# Side-chain changes in a minibinder against a Microcystis TnpB protein

The target was an RNA-guided endonuclease of the TnpB family from Microcystis.

Target sequence: MLNVLKVRIYPNKEQELALAKNFGCVRFIWNYYLNKTNNQYLETGKGMTYCDMAKDLTQLKKQPNFEWLAEATAATLQQSLKNLESAFKNFFSKRTKFPKFKSKHKKQSIRYPESCSIRNKGIKLPKLGVVKAKISQVINGKIKSVTVSKTSTDKYFAAILFEMDDSTTIEKLKISRIDLGLSS

Starting minibinder: GVEAILRDLYRRHPDKLAKRGVTDEEEMVRRFLAAAEEDPSYTDQLREQYAAGNDNGALVIIVYAYHQ

Modelled complex:
């Protein structure tokens, strides 16, 4: 069973700079391929799939003016493209609104879909090391992903997605709901 | 209002809309307004894309509404 624990995190200055670069890359990739998919839909009647966008991104990273995209964790860029494909599918099936361009002036987030782990003093994230956080020792399950967000007031949070068995889930759901008293 | 946005986009991008089968300005406006009657979020979304200068996003919304 999947559960979410949201905690505040406290990156140091080097980690803040790396996160700012990764936030910018994820936002750029979303906007770049949103525009490119819109153009392809208008031209052909069909948008871009995740695979189309991922192949195009591989070539984009090789261009001189886009080498800085390599500074981001690649899995976060790939996740951004998967999210964009889902956004279009959900719009065309009338489940959601049309995908919007993202702005640096709003809440920013990136999803690390793999290679995340919990440490005594925080959360280990790809290319960042351990980011300081107060984490309950009650996460007794497999970490599936971590979503890092930055609010408009410059506070950082991590939403930890984890999976537990049914017996552990019942007990930990009671504790986790108490810990997640903040709505989101 | 929204009619003015629709007509501006049609007149500036007639070839893009024509490629998707949208070839008559009045029919485009009529169909968009009909779709917006069923789902008012079409109007809000069109306005957001247009105000942001994202003509192509607005055109995708128009094409989708037209073929409803």

All structures and effects on binding here were computed, and only experiments could confirm them.

## Helix 2, helix 4 and the C-terminus

The first mutant, K19Y, had lower predicted affinity than the starting design. Lys19, in binder helix 2, had rested against the target's Glu43 and formed a salt bridge with it. Tyrosine has no positive charge to offer, which probably mattered, though the mutant could not be placed reliably on the target.

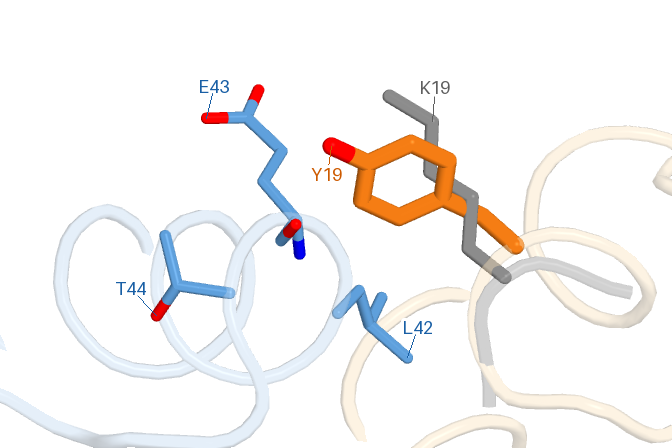
K19Y beside target Leu42, Glu43 and Thr44, with the old side chain in gray, the new one in orange and the target's residues in blue. Each close-up shows one of several predicted models, with close polar atoms joined by dashes; the text follows the consensus of the predictions, so the two can differ.

With Q49K, in helix 4, computed binding went down. Gln49 had only grazed target Phe98, Pro99 and Lys100, whereas the lysine lay against Phe98 and hydrogen-bonded to the Pro99 backbone. The added contacts did not explain the drop, but a positive charge near the target's Lys100 may have been unwelcome.

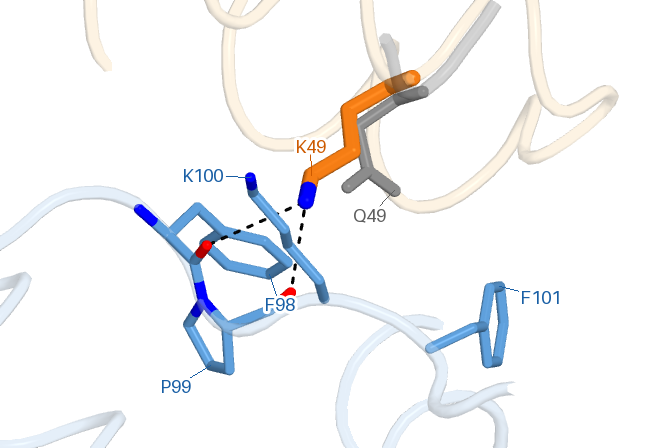
Q49K with target Phe98, Pro99, Lys100 and Phe101.

R20Y was predicted to be very harmful. In helix 2, Arg20 had stretched along target Leu42, Thr44 and Gly45 and hydrogen-bonded to the Leu42 backbone. The tyrosine mutant had no dependable binding mode. A stiff ring presumably could not imitate arginine's long, flexible reach toward backbone oxygens.

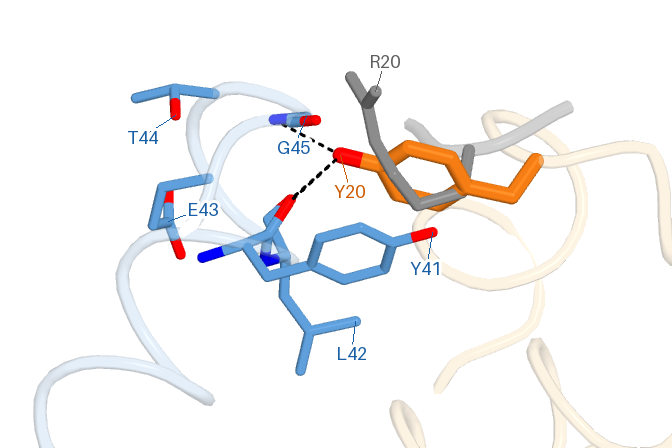
R20Y alongside target residues Tyr41 to Gly45.

Q45W left predicted affinity about where it was. Gln45, in helix 4, had leaned on target Lys97 and hydrogen-bonded to the Phe98 backbone. Tryptophan kept Lys97 and reached Phe91 but lost Phe98, so the gain and the loss may have cancelled.

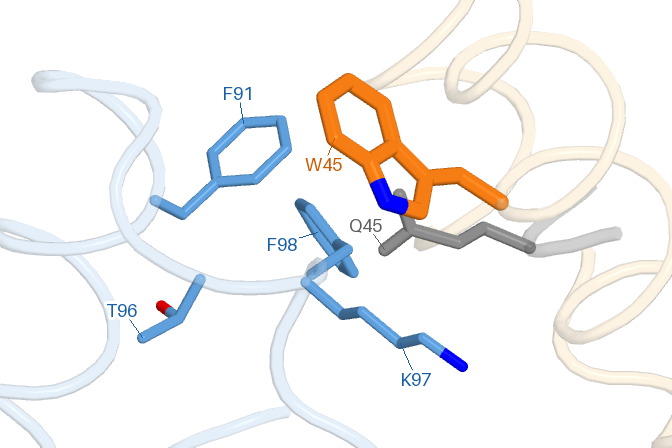
Q45W among target Phe91, Thr96, Lys97 and Phe98.

At the binder's C-terminus, Q68H was predicted to be harmless, though no improvement. Gln68 had hydrogen-bonded to target Lys94, while histidine made no lasting contact. Elsewhere, binder Arg20 picked up a hydrogen bond to the target's Glu43 backbone. Either that compensated or the terminal bond had been worth little.

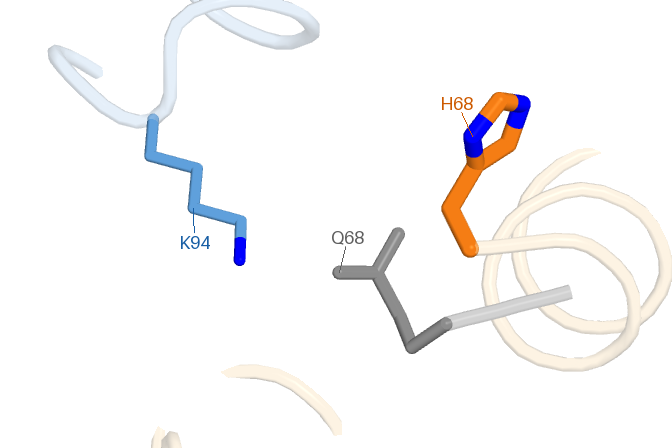
Q68H near target Lys94.

Predicted affinity decreased with R20S. Serine kept the hydrogen bond to the target's Leu42 backbone but lacked arginine's packing along Leu42, Thr44 and Gly45, and the neighboring binder Lys19 lost its hold on Glu43. New contacts from binder Gln45 to target Phe91 and from Gln49 to the Pro99 backbone did not make up for it. Arginine seemed to supply more than a hydrogen bond, perhaps also steadying its neighbor.

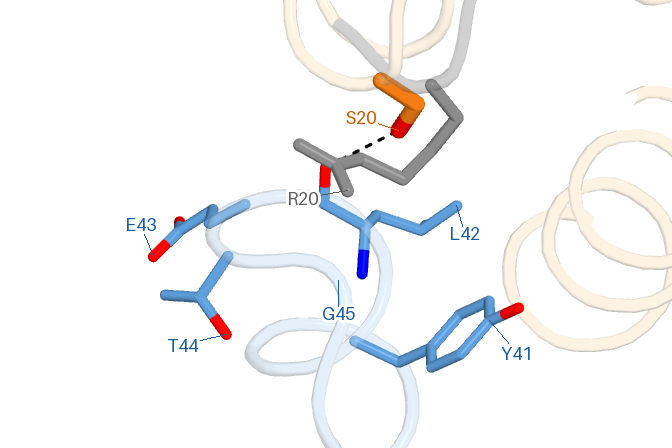
R20S alongside target residues Tyr41 to Gly45.

## Around the target's Phe91

Computed binding went up with Q45M, which became the parent sequence. Methionine gave up glutamine's hydrogen bond to the target backbone but nestled against Phe91, Lys97 and Phe98 together. Its flexible, nonpolar chain likely suited a site made of aromatic rings and the hydrocarbon stem of a lysine. Binder Gln49 also gained a hydrogen bond to the target's Pro99 backbone, while binder Tyr64 lost its bond to the Phe92 backbone.

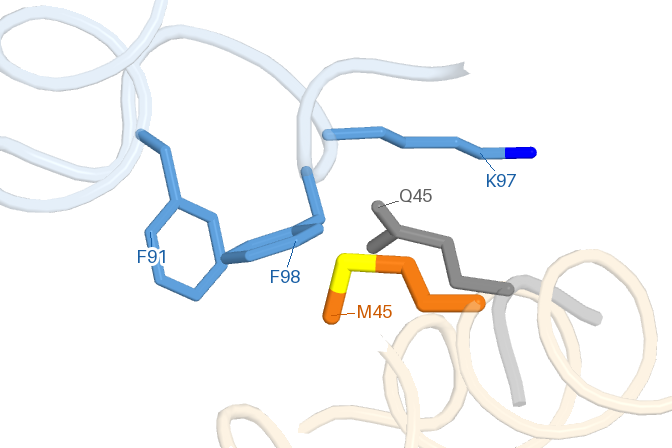
Q45M with target Phe91, Lys97 and Phe98.

M45L ranked far lower than this new parent in the predictions. Leucine still touched target Phe91 and Lys97 but missed Phe98. Binder Gln49 lost its bond to Pro99, and Tyr64 left Phe91 while regaining its bond to the Phe92 backbone. Binder Asp39 also gained a salt bridge with target Lys94. Shape apparently mattered beyond hydrophobicity, since neither leucine nor tryptophan reached Phe98 as methionine did, although the contacts did not fully account for so large a drop.

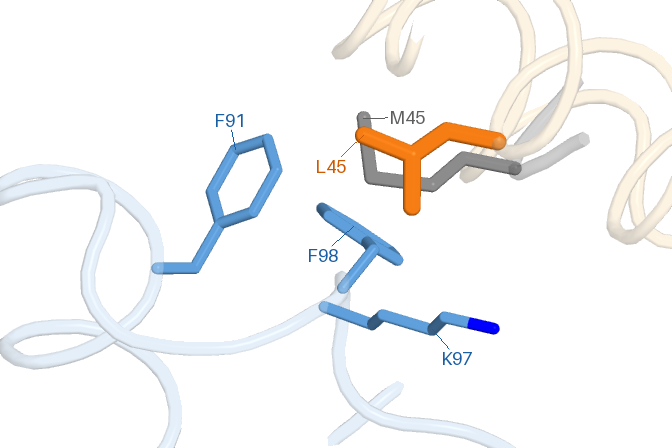
M45L with target Phe91, Lys97 and Phe98.

Y64F, in helix 5, was predicted to be helpful and joined Met45 in the parent sequence. Tyr64 had sat against target Phe91 and Phe92, and phenylalanine held on to these while adding Lys94. The tyrosine hydroxyl had no hydrogen bond to the target in the Met45 background, so removing it may have spared the cost of keeping a polar group in nonpolar surroundings.

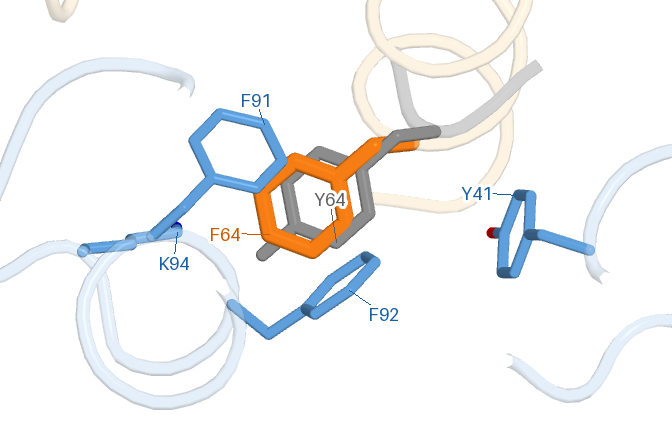
Y64F among target Tyr41, Phe91, Phe92 and Lys94.

## Helix 5 and the charged side chains

Predicted affinity fell sharply with L59H. Leu59, in helix 5, had made a simple hydrophobic contact with the target's Leu42, and with histidine there the binder's position became uncertain. A polar ring was probably a poor partner for that leucine.

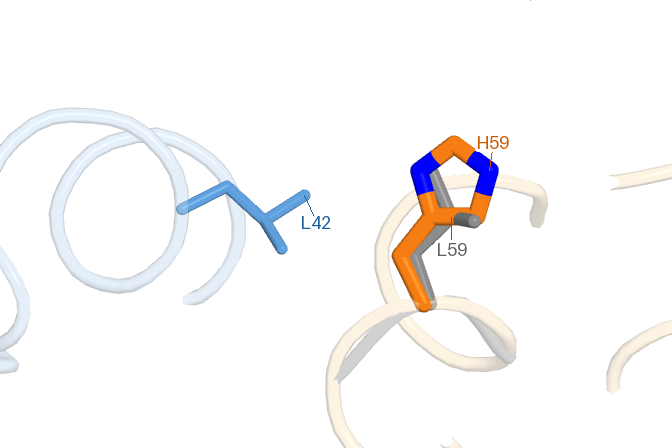
L59H near target Leu42, with the mutant laid onto the earlier design's pose.

R20E also sent computed binding far down. In the parent sequence, Arg20 lay along target Leu42, Thr44 and Gly45 and hydrogen-bonded to the Leu42 and Thr44 backbone. The mutant yielded no trustworthy complex. Glutamate cannot donate to backbone oxygens and would bring negative charge near target Glu43. Like tyrosine and serine, it lacked the combination of length, flexibility and positive charge that this site appeared to prefer.

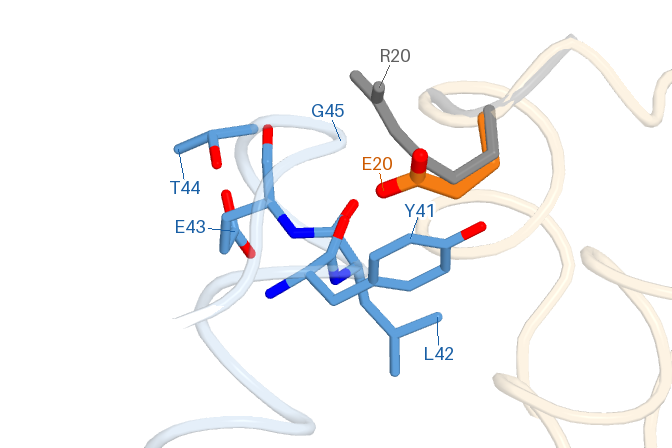
R20E by target residues Tyr41 to Gly45, with the mutant laid onto the earlier design's pose.

E48H made little difference to predicted affinity. Glu48, in helix 4, had formed salt bridges with target Lys97 and Lys100, while histidine merely rested against Lys100. Salt bridges exposed to water often contribute little overall, which may have been the case here. The parent kept its glutamate.

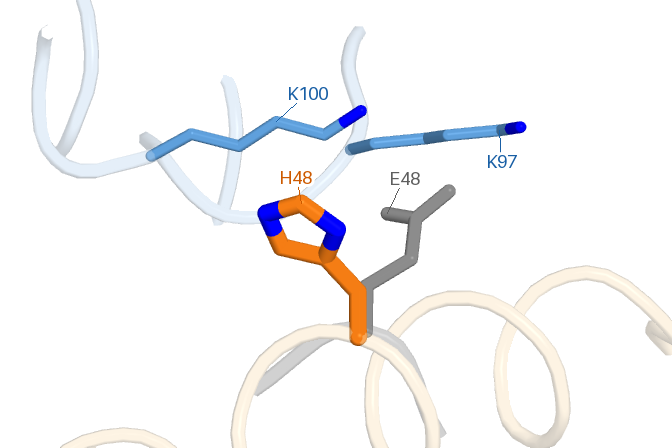
E48H with target Lys97 and Lys100.

For V60K, predicted affinity was much lower. Val60, in helix 5, had been tucked among target Asn38, Tyr41, Leu42 and Phe98, and no convincing arrangement emerged with lysine. A long, charged side chain likely could neither fit this largely nonpolar site nor stay hydrated in it.

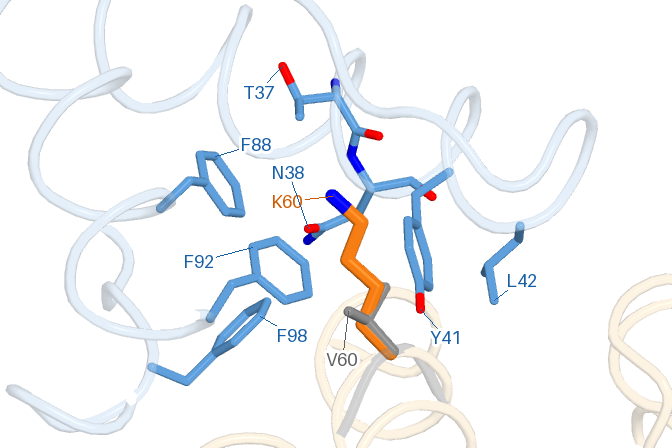
V60K among target Asn38, Tyr41, Leu42 and Phe98, with the mutant laid onto the earlier design's pose.

F64W left computed binding essentially level, and Phe64 stayed in the parent. Tryptophan retained the packing with target Phe91 and Phe92 but not with Lys94, and binder Glu48 lost its salt bridge to Lys100. The site seemed to have room for a larger ring without rewarding it.

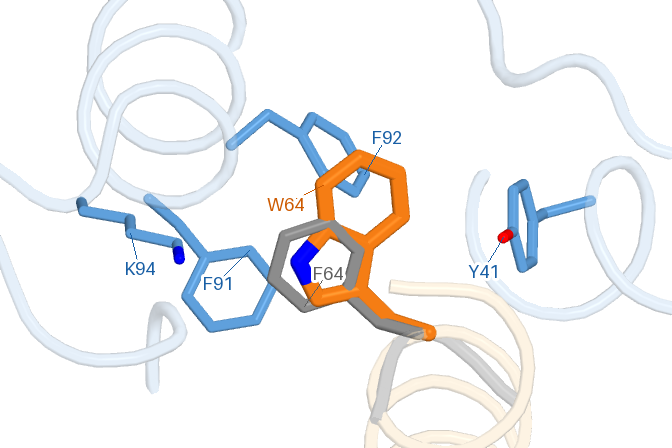
F64W among target Tyr41, Phe91, Phe92 and Lys94.

## The target loop from Lys94 to Phe101

Predicted affinity increased with D39Y, and the change was carried into the parent sequence. Asp39, in a binder loop, had no persistent contact with the target. Tyrosine lay against target Lys94 and hydrogen-bonded to its backbone, a plausible fit because the ring can cover a lysine's stem while the hydroxyl finds a polar partner. Binder Phe64 let go of Lys94, while Ile61 gained target Phe91 and Arg20 gained a bond to the Glu43 backbone.

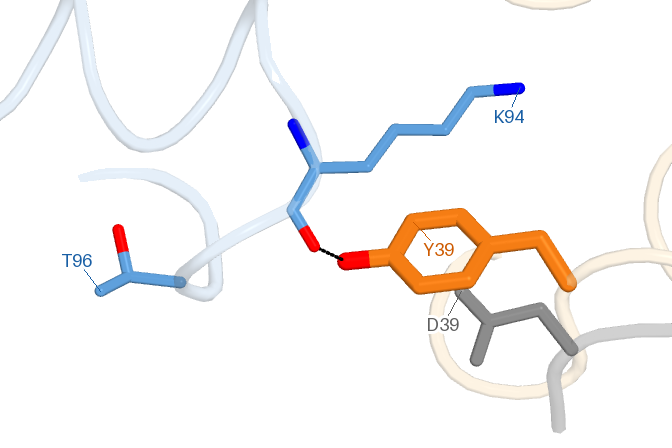
D39Y with target Lys94 and Thr96.

G57Y, in helix 5, was predicted to be strongly harmful. Gly57 had scarcely brushed target Asn38 and Phe98. Tyrosine pressed against Phe98, Pro99 and Phe101 and hydrogen-bonded to the backbone of Phe98 and Pro99, and binder Ser41 now met target Lys97. However, binder Tyr39 lost its bond to Lys94, Glu48 its salt bridge to Lys97 and Gln49 its packing on Phe98. The ring may have acted as a wedge, making its own contacts at the expense of the surrounding fit.

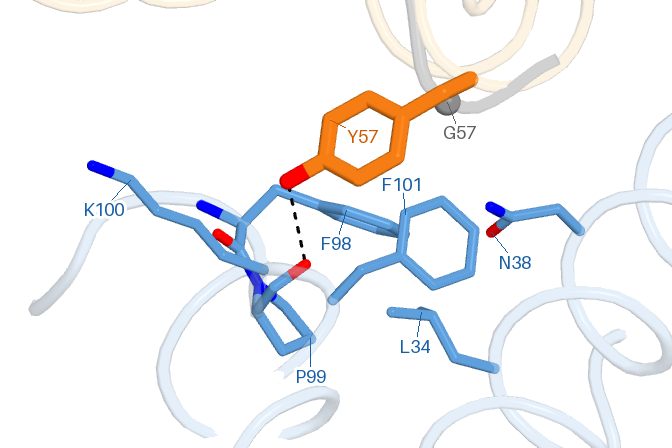
G57Y with target Asn38, Phe98, Pro99 and Phe101.

D44W ranked lower in the predictions. Asp44, in helix 4, had been only just within reach of target Lys97. Tryptophan settled against that lysine, but binder Glu48 lost its salt bridge to it and Gln49 lost its bond to the Pro99 backbone. The added bulk, or the removal of negative charge beside a lysine-rich loop, could have been responsible.

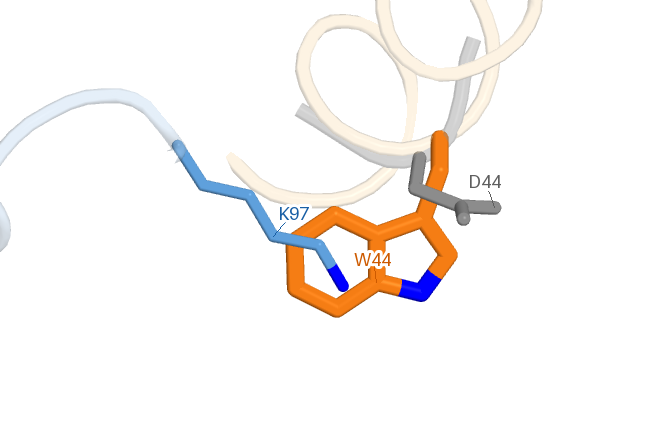
D44W next to target Lys97.

## What this target wants from a binder

The best design was D39Y/Q45M/Y64F, with a confidently modelled interface and far higher predicted affinity than the starting design.

Final sequence: GVEAILRDLYRRHPDKLAKRGVTDEEEMVRRFLAAAEEYPSYTDMLREQYAAGNDNGALVIIVFAYHQ

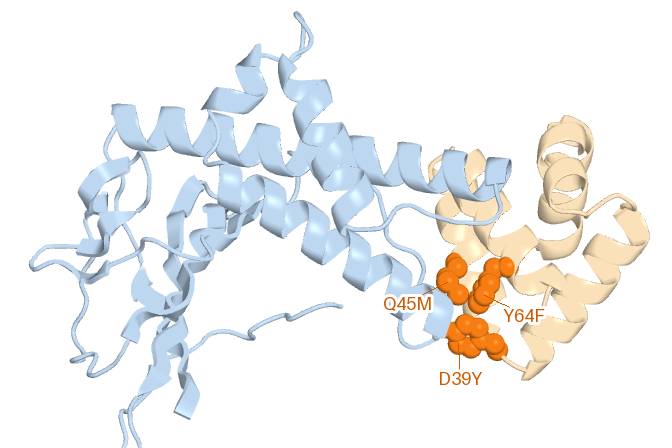
The whole final complex, with the target in pale blue, the binder in pale orange and the side chains that differ from the start as orange spheres.

The predictions favored a nonpolar center, with binder Leu59 on target Leu42 and a compact Val60 among Tyr41, Leu42 and Phe98. Binder Ile61 and Val63 extended this surface but were never varied. Position 45 did best with a flexible methionine spanning target Phe91, Lys97 and Phe98. Against target Phe91 and Phe92, position 64 preferred phenylalanine to tyrosine, with tryptophan about as good as phenylalanine.

At the edges, the predictions favored binder Lys19 paired with target Glu43, Arg20 along the target backbone from Leu42 to Thr44, and Tyr39 against target Lys94. Binder positions 48 and 68 were more forgiving, each accepting histidine.

The changes they disfavored were polar or charged residues at binder positions 59 and 60, every replacement tried for Lys19 or Arg20, leucine at 45, lysine at 49, and large rings at 44 or 57. Those last three all added contacts of their own and still lowered computed binding, so a new contact was best judged together with its charge environment and whatever it displaced.